# Substitutions in a minibinder against an Abiotrophia protein

The target is putative DNA protection during starvation protein 2 from Abiotrophia.

Target sequence: MSTVQRLNEITANLGVLYAKLHQHHFYVKGQDFYKLHELFETQYNEVHEQFDEVAERILMIGGKPVSTLGEFLALATIKEAPYTTEKSARQMVEETVADFELFRTQLEAAIRSDIDEVSQDLLIGMKAVYDKHLWTMKAYLG

Starting binder: SESPEDEERLRRYDRQAQRMLREGATVEEYNAFLARYRAEAEAAGGGASSEENIEEHRKIVIRIIEFKAQ

Here is the predicted structure of the unmutated complex.
């Protein structure tokens, strides 16, 4: 798998994560509303920054970043769905943990691959963000 | 920028930076190379957006060089 293909699969999952984290942000309610509403916003802002960085890296190495919602859905492995059934705050955090674990596994596979050192360093920095979120969200879940 | 020449210049910059990392270039050697690249890009009419991308790339390259020097 080429570096461009690996980075585009990552870009596509970032696109889906952005939408899913907004959905949690819109609909979360309950006792922990203020903390979780803010957490999901922090997370989608980080995803937005990562999306820009990965797409720019693709451009720098001569690739074409995926850039439409259709392209994101075609490549993404993280699944999304309309909000048709109410989710508890706990369910939203559990879903986010599962999505971040899947995404972290994708980052780890790319980091171990034959990509160049600059791309690798970028992905290592991204992985650290998800490592921290996974630790704190799992602590929240108990 | 979107021109084919700008895209080619950026790819050459990245390929050379990657070679310098593999060959164990020092911070001083990389900075000399980057100064030449910036002068060429400026002469060709490079924009502020392109410079921002180069500055972020520079931070990564320096971090890798310093890590390898430990």
């Amino acid at each position: 798998m080429s570096t461009v293909q690996r980075l585009n699969e990552i870009t596509a999952n970032l696109g889906v994560l952005y939408a899913k984290l907004h959905q949690h942000h819109f609909y979360v309610k309950g006792q922990d509303f203020y903390k979780l509403h803010e957490l999901f916003e922090t997370q989608y802002n980080e995803v937005h920054e990562q999306f820009d960085e990965v797409a720019e890296r693709i451009l720098m190495i001569g690739g074409k970043p995926v850039s439409t919602l259709g392209e994101f859905l075609a490549l993404a492995t993280i699944k999304e769905a309309p909000y048709t059934t109410e989710k508890s705050a706990r369910q939203m955090v559990e879903e986010t943990v599962a999505d971040f674990e899947l995404f972290r596994t994708q980052l780890e596979a790319a980091i171990r691959s034959d990509i160049d050192e600059v791309s690798q360093d970028l992905l290592i920095g991204m992985k650290a963000v998800y490592d921290k979120h996974l630790w704190t969200m799992k602590a929240y879940l108990g | 920028s979107e021109s084919p020449e700008d895209e080619e210049r950026l790819r050459r910059y990245d390929r050379q930076a990657q070679r310098m990392l593999r060959e164990g270039a020092t911070v001083e050697e990389y900075n000399a190379f980057l100064a030449r690249y910036r002068a060429e890009a400026e002469a060709a009419g490079g924009g502020a957006s392109s410079e921002e991308n180069i500055e972020e790339h520079r931070k990564i390259v320096i971090r890798i060089i310093e890590f390898k020097a430990q």

Every structure and outcome described here is computed, not measured.

## N53P and I64L

Binder Asn53 grazes target Glu56, while binder Ile64 rests against target Glu117, Val118 and Asp121. Where does a variant with N53P and I64L stand relative to the starting design, our first incumbent?

It is about level in predicted binding, so neither substitution is kept. Pro53 settles against target Glu56 and Leu64 retains isoleucine's partners, though binder His57 loses touch with target Val118. Leucine plausibly serves as a similar hydrophobic filler.

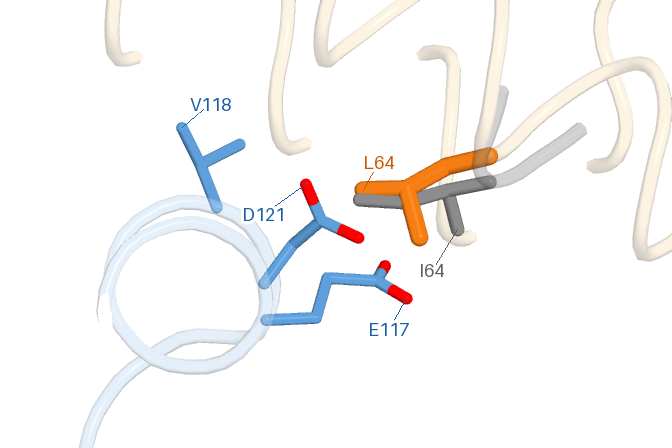
I64L, with the old side chain in gray, the new one in orange, and target Glu117, Val118 and Asp121 in blue. Throughout, dashed lines are the polar contacts of just the one model drawn; only those that persist from model to model count as bonds in the text.

## I64T

What is the verdict on I64T, which puts a smaller, polar residue where binder Ile64 meets target Glu117, Val118 and Asp121?

Unfavorable, with far weaker predicted binding. The variant has no reliable placement on the target. Threonine keeps isoleucine's branching, so the likely problem is lost hydrophobic surface.

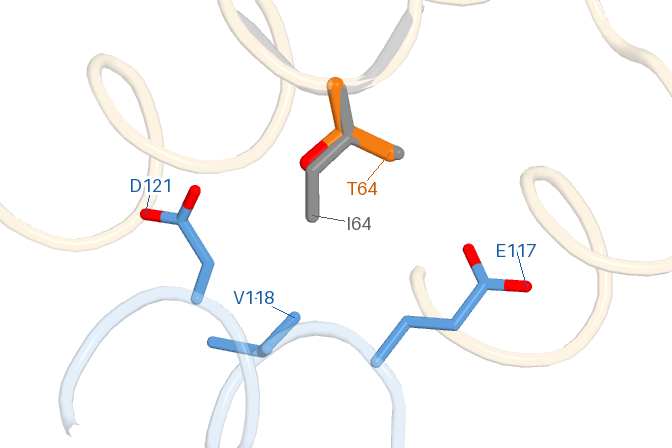
I64T overlaid on the incumbent's pose, beside target Glu117, Val118 and Asp121.

## H57L and I64K

Binder His57 hydrogen-bonds to target Arg57 and touches Met60 and Val118, while binder Ile64 lies against Val118 and two acidic target residues. Is pairing H57L with I64K a good idea?

A bad one: predicted binding drops sharply, and no dependable pose emerges. Losing a hydrogen bond or burying a charge could be responsible, but this step cannot separate them.

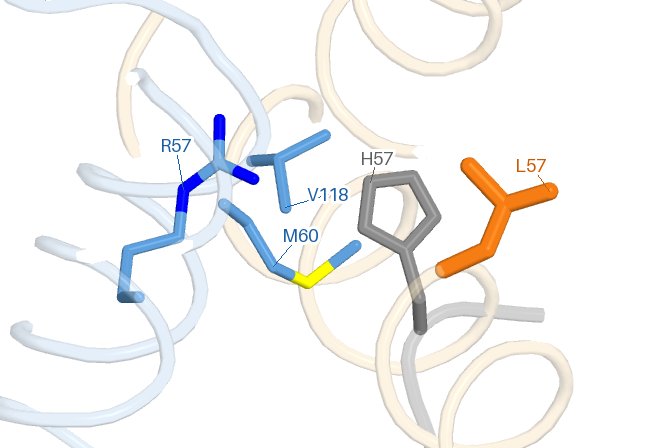
H57L overlaid on the incumbent's pose, with target Arg57, Met60 and Val118.

## I64R

Would I64R alone, bringing a positive charge to binder Ile64's place by target Glu117, Val118 and Asp121, make a stronger or weaker candidate?

Much weaker, the prediction suggests, with the binder's position left uncertain. Despite the nearby acids, this spot appears to need a nonpolar partner for target Val118.

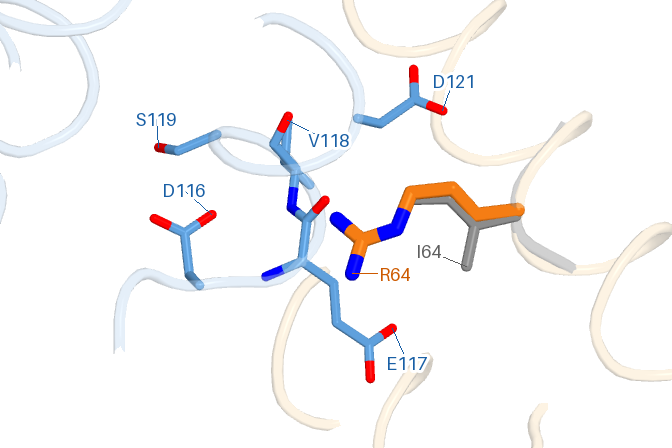
I64R overlaid on the incumbent's pose, near target residues including Glu117, Val118 and Asp121.

## R11A

On the binder's first helix, Arg11 leans on Gly62 in a target loop. Where does R11A stand against the incumbent?

Behind it in predicted binding, and without a trustworthy pose. Alanine's lone methyl group may offer the loop too little surface.

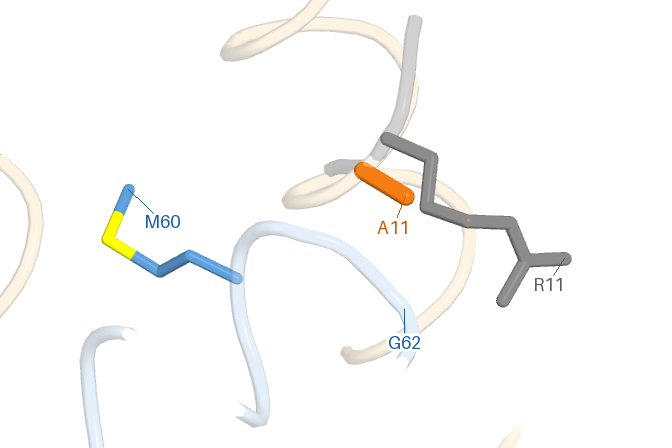
R11A beside target Met60 and Gly62.

## R11M

How should we judge R11M, which replaces the same arginine against target Gly62 with a long, uncharged side chain?

As neutral: modelled binding is essentially unchanged, and the incumbent stays. Met11 still covers target Gly62, although binder Tyr13 parts from target Met60. Arginine's charge seems dispensable here.

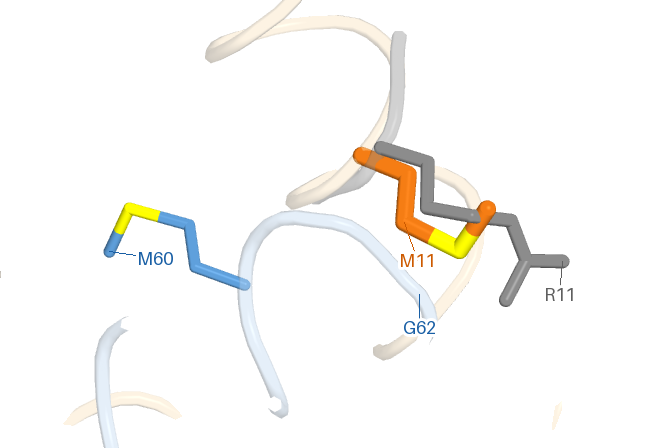
R11M beside target Met60 and Gly62.

## E56R

Glu56, on the binder's third helix, has no lasting contact with the target. Is reversing its charge with E56R a good idea or a bad one?

A good one: predicted affinity rises greatly, and this variant becomes the incumbent. Arg56 lies along target Glu53 and forms salt bridges with target Glu53 and Glu56. The substitution probably turns repulsion from this acidic helix into attraction.

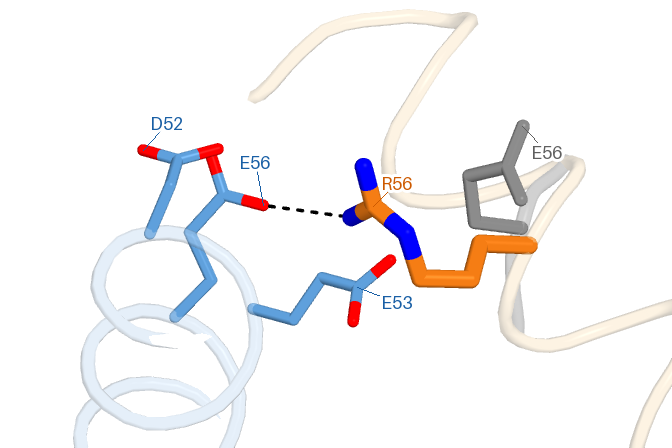
E56R with target Asp52, Glu53 and Glu56.

## L10F

Leu10, on the binder's first helix, nestles against target Met60. Would L10F be a stronger or weaker candidate?

Far weaker, by prediction, and it cannot be placed with confidence. Phenylalanine is hydrophobic too, so its larger, rigid ring may simply not fit.

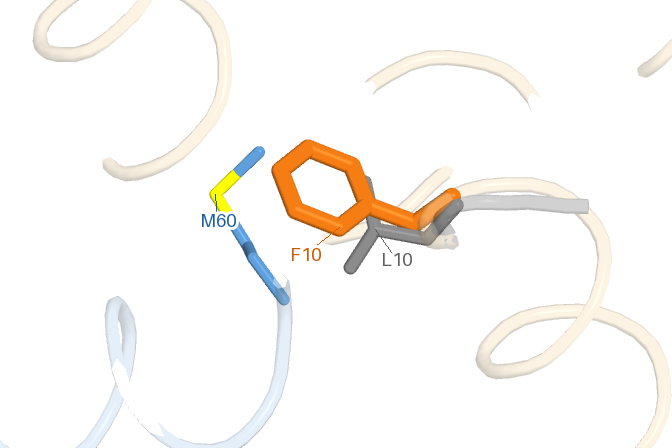
L10F overlaid on the incumbent's pose, next to target Met60.

## D14V and N53S

Binder Asp14 forms a salt bridge with target Arg57, and binder Asn53 now rests on target Glu56. Where do D14V and N53S together leave the design?

Far behind the incumbent in computed binding. The binder adopts a different pose, with Val14 just brushing target Glu117 and Ser53 finding no regular partner. The lost salt bridge is a plausible cause, though either substitution could contribute.

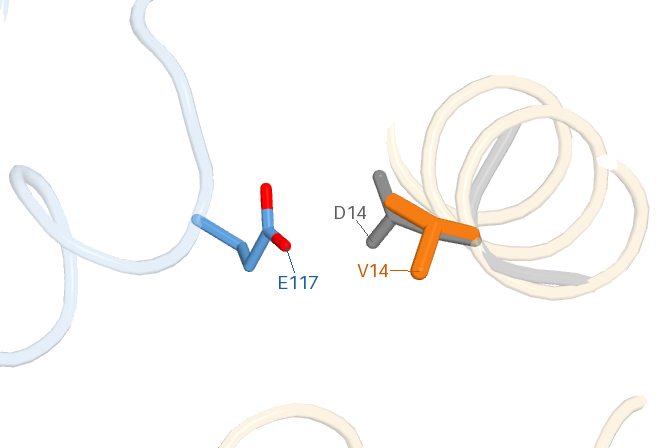
D14V near target Glu117, with the old binder overlaid on the new pose.

## E7R and F67A

Neither Glu7 on the binder's first helix nor Phe67 on its third consistently touches the target. What is the verdict on E7R with F67A?

Favorable: predicted binding improves, and both join E56R in the incumbent. Arg7 and Ala67 make no steady contact either, so the contacts do not explain the gain, and neither substitution can take sole credit.

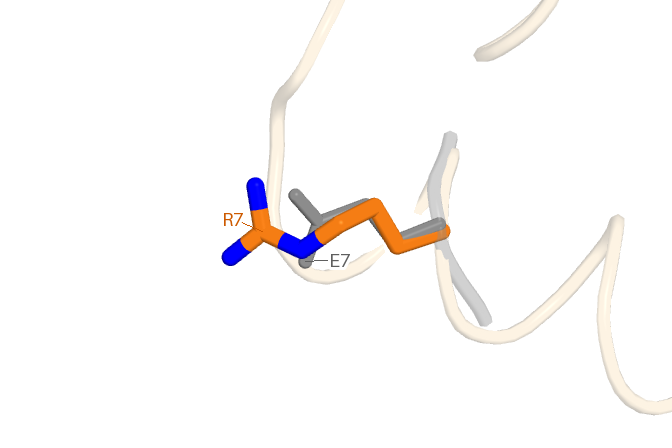
E7R, with no target residue near enough to draw.

## I60L

Ile60, on the binder's third helix, sits against target Val118 and Asp121. Is moving its branch point with I60L a good idea?

No, expected binding drops, and isoleucine stays. Leu60 keeps both partners and adds target Leu122, while binder Ile64 picks up target Asp121. However, binder Arg56 trades its salt bridges to target Glu53 and Glu56 for one to Asp52. That rearrangement may cost more than the added packing returns.

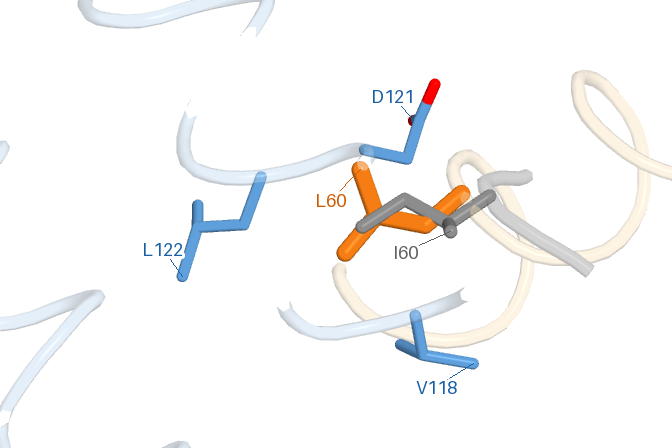
I60L with target Val118, Asp121 and Leu122.

## H57Y

In the incumbent, binder His57 lies against target Met60. Would H57Y make a stronger or weaker candidate?

A much weaker one, as modelled. Tyr57 touches both target Met60 and Val118, so the contacts alone do not account for the loss. The larger ring may be awkward to accommodate.

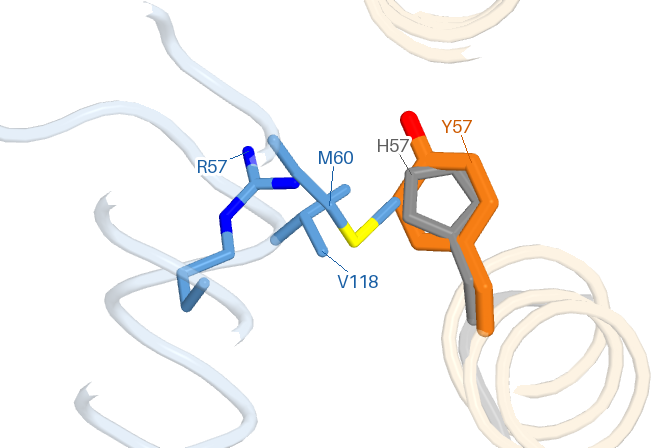
H57Y with target Arg57, Met60 and Val118.

## L10R and I64L

Binder Leu10 contacts target Met60, and binder Ile64 currently contacts target Glu117. Where does L10R with I64L stand?

Far behind the incumbent in predicted binding, with no convincing pose. Since Leu64 is tolerated alongside N53P, suspicion falls on placing a charge against target Met60, though this step does not isolate it.

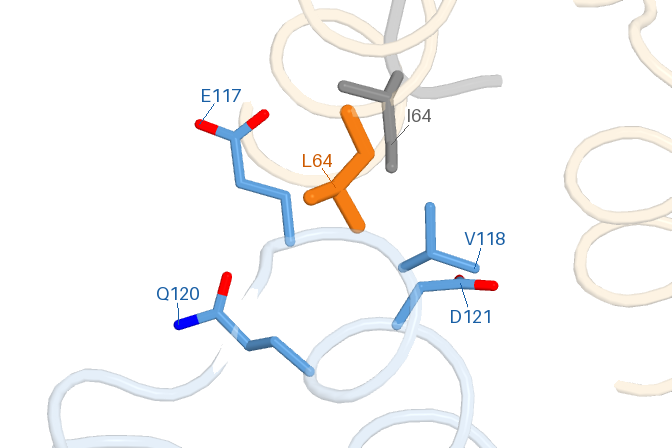
I64L with target Glu117, Val118, Gln120 and Asp121.

## Q18K and V61L

Binder Gln18 meets Asp116 in a target loop, and binder Val61 only skims target Val118. How do Q18K and V61L fare together?

Unfavorably, with much weaker computed binding and an unresolved placement. Lysine may fit poorly despite the neighboring acid, or leucine may crowd the interface.

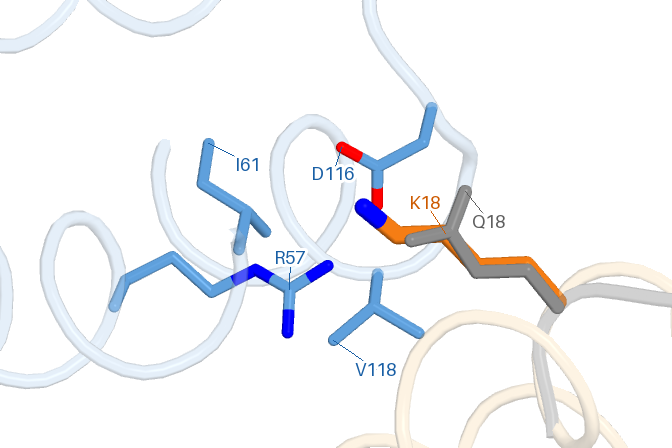
Q18K overlaid on the incumbent's pose, with target Arg57, Ile61, Asp116 and Val118.

## R56Y

Binder Arg56 runs along target Glu53 and pairs its charge with target Glu53 and Glu56. Is R56Y a good idea or a bad one?

A bad one: predicted affinity falls steeply, and no reliable pose remains. Tyrosine offers bulk without charge, which supports the inference that this site rewards electrostatic attraction.

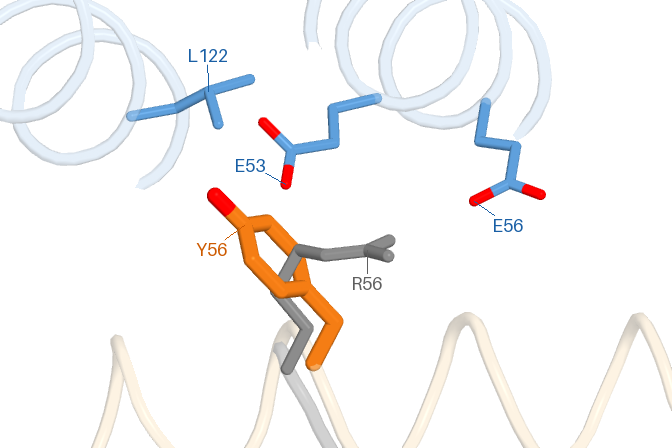
R56Y overlaid on the incumbent's pose, with target Glu53, Glu56 and Leu122.

## R11V

Binder Arg11 still rests on target Gly62. Would R11V, with its short, branched side chain, be a stronger or weaker candidate?

Stronger, the prediction suggests, and the substitution is kept. Val11 only lightly touches target Leu59, Met60 and Gly62, which hardly explains the gain. Perhaps it supplies more nonpolar surface than alanine with less flexibility than methionine or arginine, although alanine and methionine are tested in an earlier background.

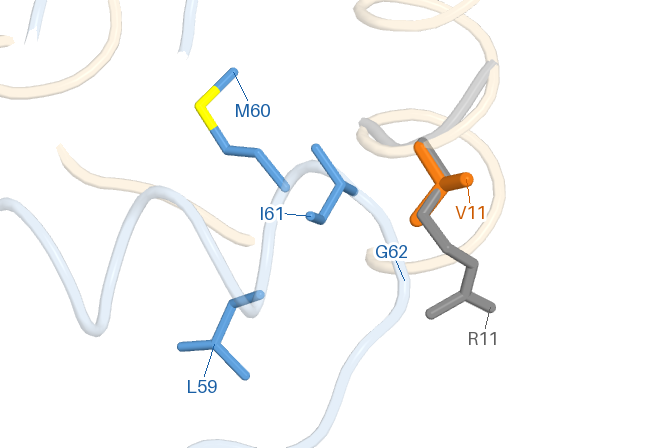
R11V with target Leu59, Met60, Ile61 and Gly62.

## The resulting design

The best design overall carries E7R, R11V, E56R and F67A. Its interface is confidently modelled, and its predicted binding is far better than that of the starting design.

Final binder: SESPEDRERLVRYDRQAQRMLREGATVEEYNAFLARYRAEAEAAGGGASSEENIERHRKIVIRIIEAKAQ

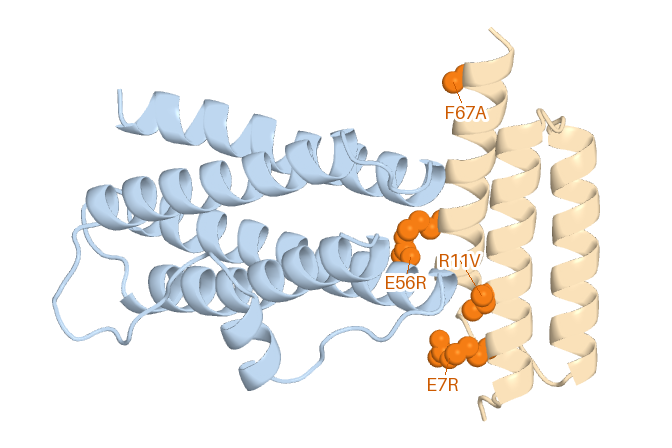
The whole final complex, with the target in pale blue, the binder in pale orange and the substituted side chains as orange spheres.

## What this target wants from a binder

The predictions favor closely fitted packing around target Met60 and Val118. Binder Leu10, Tyr13 and His57 gather on Met60, while Ile60 and Ile64 cover Val118. Shape appears to matter: isoleucine beats leucine at binder position 60, whereas position 64 seems to accept either.

Around this core, they favor complementary charges. Arginine at binder position 56, facing target Glu53, gives the largest predicted gain. Binder Asp14 pairs with target Arg57, binder Arg63 with target Asp121, and binder Lys68 with target Glu117, though the last two pairs go untested. Binder Gln18, Leu21 and Asn53 add packing against target Asp116, Glu117 and Glu56, respectively. Valine is the preferred residue among those tried at binder position 11, and Arg7 with Ala67 helps without steady contact.

The predictions argue against threonine or arginine at binder position 64, phenylalanine at 10, tyrosine at 56 or 57, and alanine at 11. They also disfavor the paired substitutions that remove binder Leu10, Asp14, Gln18 or His57. Positive charge appears useful where it reaches the target's acids without displacing hydrophobic packing.